Student: The target is a YdhG-like domain-containing protein: MNAKKATRKSAKSTTASGKKSKGFTAEEKAAMKERAKELKAEARRADGEKALLEQVAAMPKSDRAMAKRVHAIIKGSAPDLSPKTWYGMPAYAKDDKIVCFFQSADKFKSRYATLGFNDEAKLDKGSMWLTSFALKKLTAADEKKIAALVKKAVS

The starting minibinder is: MKEFRKLTEKELERVFARVRRRMLRKEKKENGKKSKQSRNTGFQIFENMRRVVREMLKEGELEFENEKELEEYVVKKFDLD

A model of the two together, with the target as the first chain:
Amino acid sequence: MNAKKATRKSAKSTTASGKKSKGFTAEEKAAMKERAKELKAEARRADGEKALLEQVAAMPKSDRAMAKRVHAIIKGSAPDLSPKTWYGMPAYAKDDKIVCFFQSADKFKSRYATLGFNDEAKLDKGSMWLTSFALKKLTAADEKKIAALVKKAVS
Amino acid sequence: MKEFRKLTEKELERVFARVRRRMLRKEKKENGKKSKQSRNTGFQIFENMRRVVREMLKEGELEFENEKELEEYVVKKFDLD
């Protein structure tokens, strides 16, 4: 009688101890899963920025200077855009759709670089609006204009 | 002086056709299916790439023995993988 009771109590204690020392509650597992998703999203964003900056670093001096400024402006003006590369160019995406991109002058042997906007950019106004413009040099006024356009594009 | 056979016009156009198809696949993945403006921009990028590659081949900046080598260069240079 006593040996059977002791054995059952030991088995129950072992089961309870095993669950506490090993397992997480359903709420804890859900929180861990949510955090893992957040960390993955942060890692993808960081990887995209790294790839973008590698493309910028490979540009000739004039293009590189402009690309660096444009990147800083876009990060400040539209922080929810995810930096990435697009056809070997700096690009900025929302929900995996390219909103805008920087095309260096050197990439296609052009006289100028281009800051371009795709259909996902919310620049519609009336019956006519810009979708790109040429960049040869960035003045302070140009940078303010770019910041305003990027803010509008993601609004 | 090398005795490489230049890629023929047919060979070049076959490579660019495959590149265009790869770009379209990538555009669908990244920009969604419905944007006409995104497709026009992608087509302009393709035409600019095609022009620059042809110019570099003409001026001797690039030389390839076959279509595969040219295609591998373009895919890497323009991030199409």

All structures and mutation effects here are computed predictions, not measurements.

The first trial changes the binder's I to S at position 45, N to I at 48 and E to K at 55. What happens?

Tutor: I45 rests on target W86, Y87 and M89, N48 on target F108, and E55 has no stable partner. The variant ranks far worse, with no reliable pose. Losing hydrophobic cover at 45 may contribute.

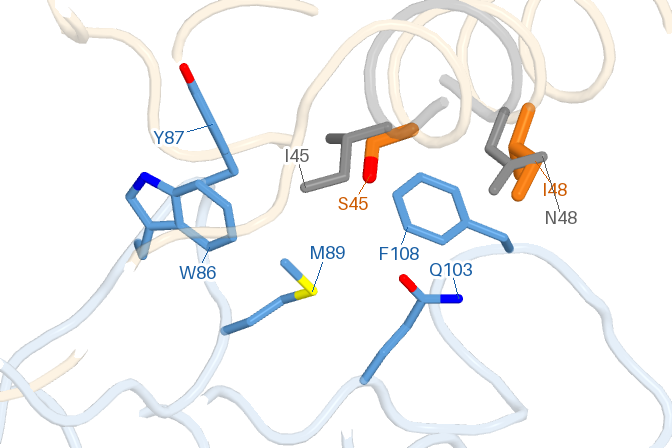
Positions 45 (I to S) and 48 (N to I), overlaid on the earlier pose near target W86, Y87 and F108, with old side chains gray, new ones orange and target residues blue. These views use one predicted model apiece and draw its polar contacts as dashes; only those that persist from model to model count as bonds in the text.

Student: What about K to M at position 26?

Tutor: K26, in the first helix, has no consistent target contact. The mutation is predicted to weaken binding greatly. The pose becomes uncertain, and the contacts don't explain why.

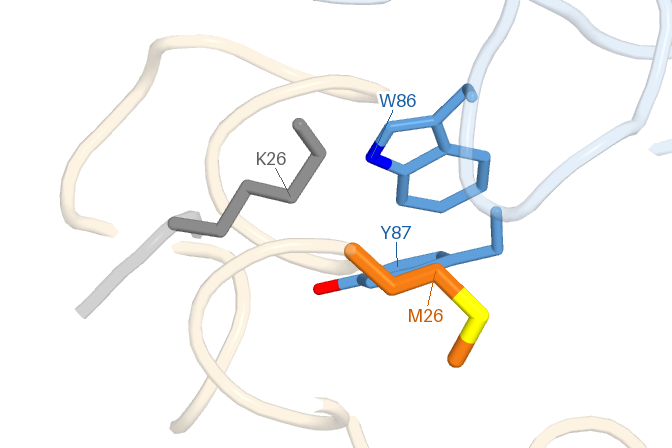
K to M at position 26, overlaid on the earlier pose by target W86 and Y87.

Student: And V to A at position 52, with F to Y at 78?

Tutor: Both touch target F108, and F78 also meets K107. The pair outperforms in silico and becomes the incumbent. A52 lies against target F108 and K109, while Y78 keeps its packing and hydrogen-bonds to the backbones of K107 and G88. A closer fit and extra polar anchoring could both help.

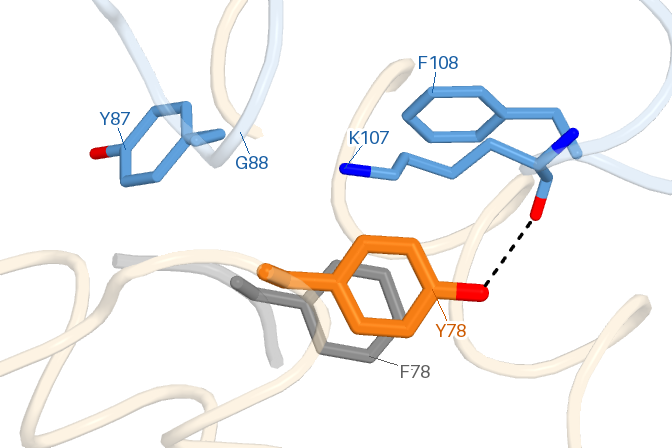
F to Y at position 78, with target G88, K107 and F108.

Student: Next are T to V at position 41, G to L at 42 and K to R at 77.

Tutor: T41 contacts target W86 and F101 and hydrogen-bonds to N118; G42 has no regular partner; K77 holds target K107. Together the mutations are expected to enhance affinity, and all are kept. V41 sits on F101, L42 covers W86 and Y87, and R77 bonds to the backbones of target D106 and K107. Aromatic burial and backbone bonding are both plausible contributors.

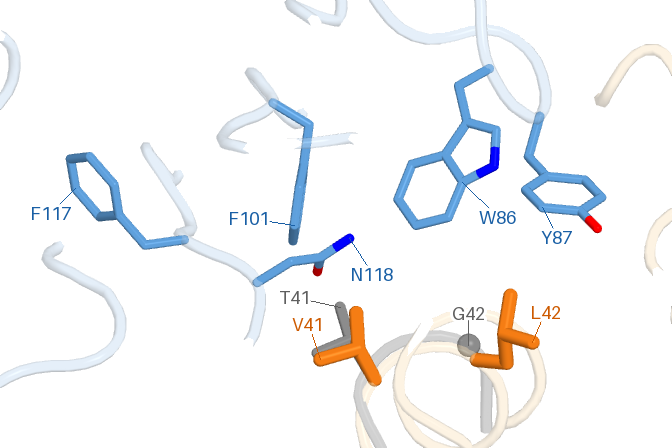
Positions 41 (T to V) and 42 (G to L), with target W86, Y87 and F101.

Student: Then K to R at position 26, with L to A at 42?

Tutor: K26 now leans on target Y87, and L42 on W86 and Y87. The variant ranks about level, so the incumbent stays. R26 keeps its contact while A42 only grazes the rings, suggesting leucine is dispensable, at least alongside R26.

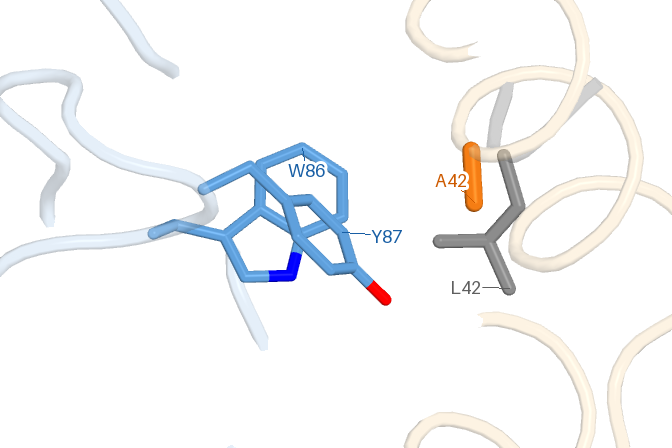
L to A at position 42, beside target W86 and Y87.

Student: How about S to F at position 38 and M to L at 49?

Tutor: S38, in a loop, hydrogen-bonds to target D119; M49, in the second helix, touches Y87. This underperforms in silico. F38 turns to target W86, which L42 leaves, and L49 shifts to F108. Phenylalanine cannot replace serine's hydrogen bond, one possible cost.

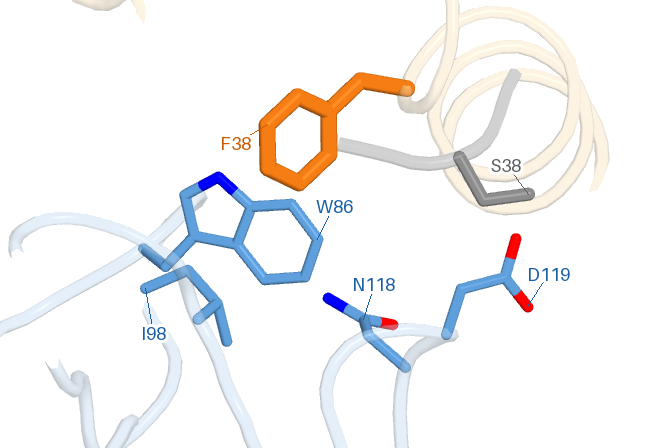
S to F at position 38, near target W86 and D119.

Student: What does E to R at position 59 do?

Tutor: E59 has no lasting contact in the incumbent. Predicted affinity is essentially unchanged, and the mutation is dropped. R59 finds no partner either, which probably explains the tolerance for a charge reversal.

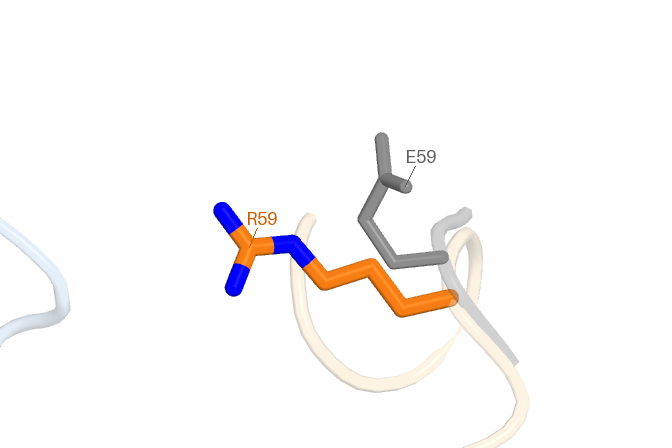
E to R at position 59, with no target residue close enough to draw.

Student: And I to F at position 45?

Tutor: I45 nestles against target W86 and M89. The variant ranks worse. F45 additionally reaches target Y87 and F101, but binder L42 loses W86, M49 loses Y87, and N48 loses a hydrogen bond to target Q103. The ring may crowd its neighbors out.

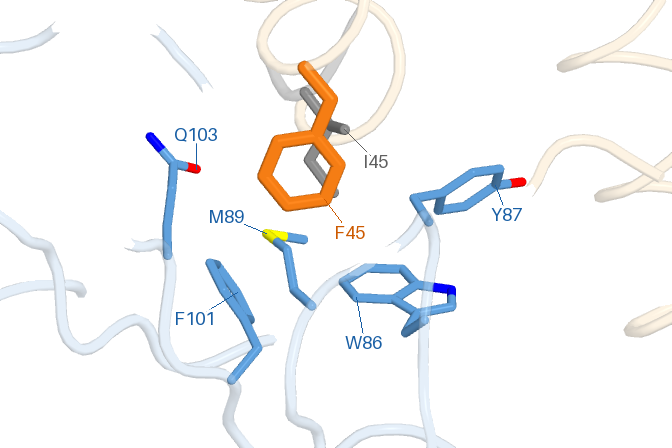
I to F at position 45, among target W86, Y87, M89 and F101.

Student: Now M to N at position 23 and Y to D at 78?

Tutor: M23 lies on target Y87; Y78 packs against K107 and F108 and bonds to the target backbone. A large drop in affinity is expected. N23 retains Y87, and D78 forms a salt bridge with K107 but abandons F108. Charge pairing may be a poor substitute for aromatic packing, though position 23 could share the blame.

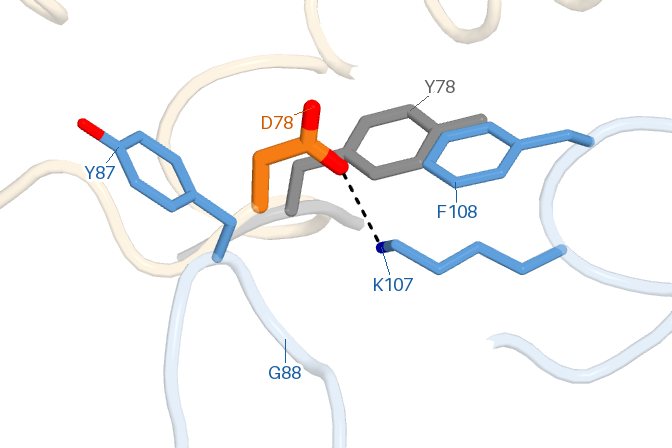
Y to D at position 78, near target Y87, K107 and F108.

Student: What about A to Q at position 52?

Tutor: A52 fits against target F108 and K109. Glutamine is predicted to weaken binding sharply, and no dependable pose emerges. A long polar side chain probably suits this close contact badly.

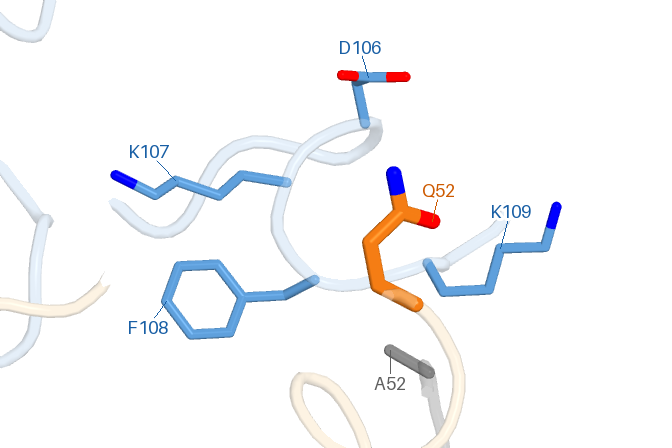
A to Q at position 52, by target F108 and K109.

Student: And S to N at position 38?

Tutor: S38 engages target D119. Asparagine ranks better, giving a new incumbent. N38 packs against target N118 and D119 and hydrogen-bonds to D119 and E120. An amide both donates and accepts hydrogen bonds, and this network apparently outweighs the backbone bonds lost by binder R51 and Y78.

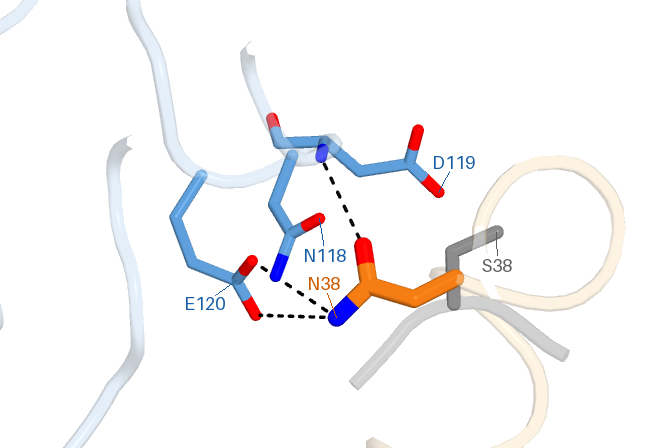
S to N at position 38, with target N118, D119 and E120.

Student: Next come A to W at position 52, E to Q at 61 and D to L at 79.

Tutor: A52 touches target F108 and K109, E61 forms a salt bridge with K109, and D79 rests on Y87 while hydrogen-bonding to Q55 and the G88 backbone. The trio underperforms badly in silico. W52 keeps both partners, but Q61 loses the bridge and L79 retains only Y87. Bulk and lost polar bonds are both suspects.

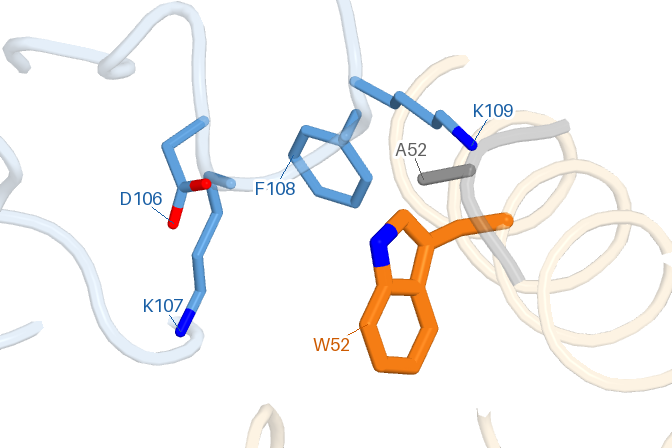
A to W at position 52, beside target F108 and K109.

Student: Suppose D to L at position 79 comes with A to V at 52 and M to F at 56?

Tutor: A52 and D79 start as before, and M56 lies along target K109. This ranks far worse. V52 touches only target F108, F56 stays on K109, and binder E61's salt bridge disappears. L79 again lacks aspartate's hydrogen bonds, but both trials also enlarge position 52, so neither isolates the cause.

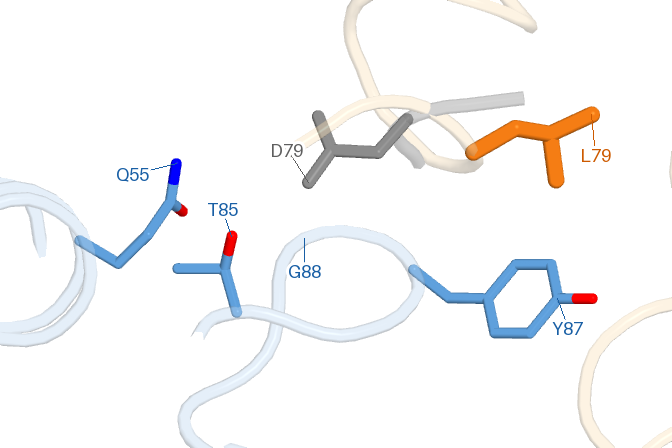
D to L at position 79, near target Q55, Y87 and G88.

Student: What about L to V at position 42 and L to Y at 80?

Tutor: Both leucines touch target Y87, and L42 also meets W86. The pair is expected to reduce affinity substantially. V42 keeps both partners; Y80 moves onto target Q55, T85 and G88, while binder E27 loses Y87. Since alanine seemed tolerable at 42, the rearranged tail is the likelier cause.

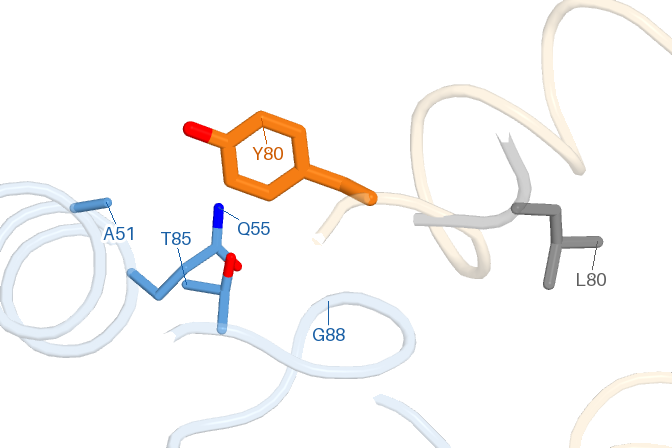
L to Y at position 80, with the old binder overlaid on the new pose near target Q55, T85 and G88.

Student: And N to G at position 38, with R to H at 77?

Tutor: N38 grips the target's N118 to E120 loop, and R77 bonds to the D106 and K107 backbones. Binding is predicted to weaken. G38 scarcely reaches D119, and H77 keeps K107 but loses D106. Both give up hydrogen bonds, which probably matters.

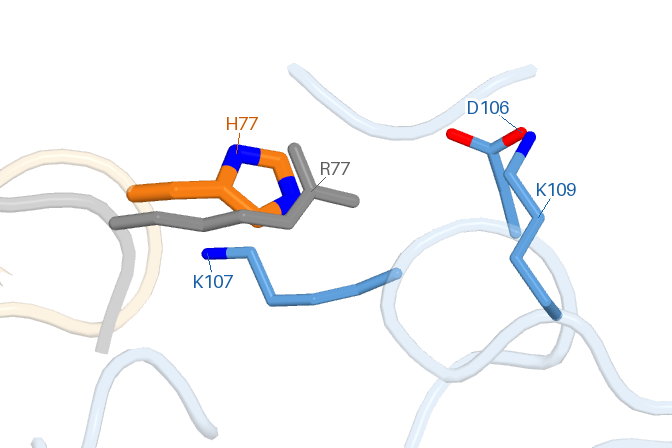
R to H at position 77, by target D106, K107 and K109.

Student: How do E to S at position 27 and M to I at 49 fare?

Tutor: E27 hydrogen-bonds to target W86 and Y87, and M49 touches Y87. The variant outperforms the incumbent in silico and replaces it. S27 merely brushes Y87, binder E30 picks up a hydrogen bond to W86, and I49 packs against target F108. Leucine at 49 also reached F108 in a losing pair, so that contact alone may not explain the gain.

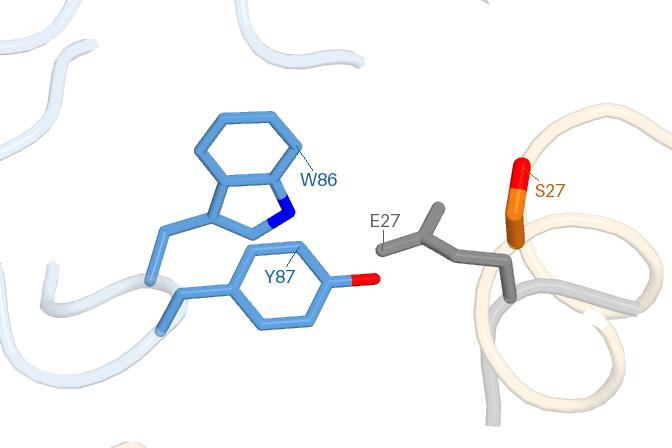
E to S at position 27, near target W86 and Y87.

Student: Which design is best overall?

Tutor: That one, which ranks far better than the start and has a confidently predicted interface: MKEFRKLTEKELERVFARVRRRMLRKSKKENGKKSKQNRNVLFQIFENIRRAVREMLKEGELEFENEKELEEYVVKRYDLD

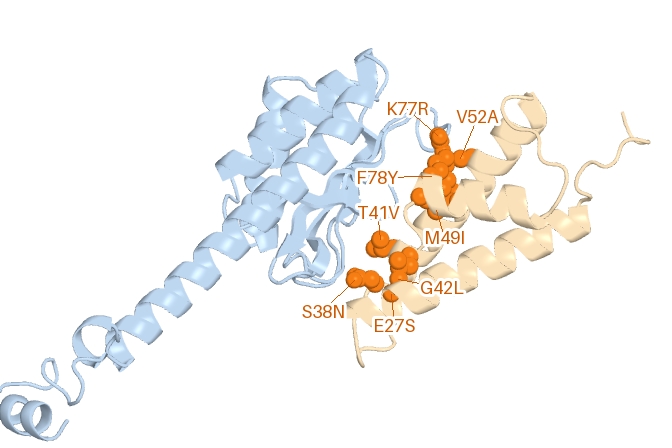
The final complex, with the target pale blue, the binder pale orange and side chains that differ from the start as orange spheres.

Student: So what does this target want from a binder?

Tutor: The predictions favor aliphatic side chains at binder positions 41, 42 and 45 over target W86, Y87 and F101, with M23, K26 and L80 also against Y87. Around target F108, they favor isoleucine at 49, a small residue at 52 and an aromatic at 78. Polar anchors complete the interface: N38 on the target's N118 to E120 loop, E61 opposite K109, and R77 and D79 on the target backbone.

The clearest things to avoid, each tested singly, are methionine at 26, phenylalanine at 45 and glutamine at 52. Combined mutations also caution against other large residues at 52, tyrosine at 80, and stripping hydrogen bonds from 38 or 79.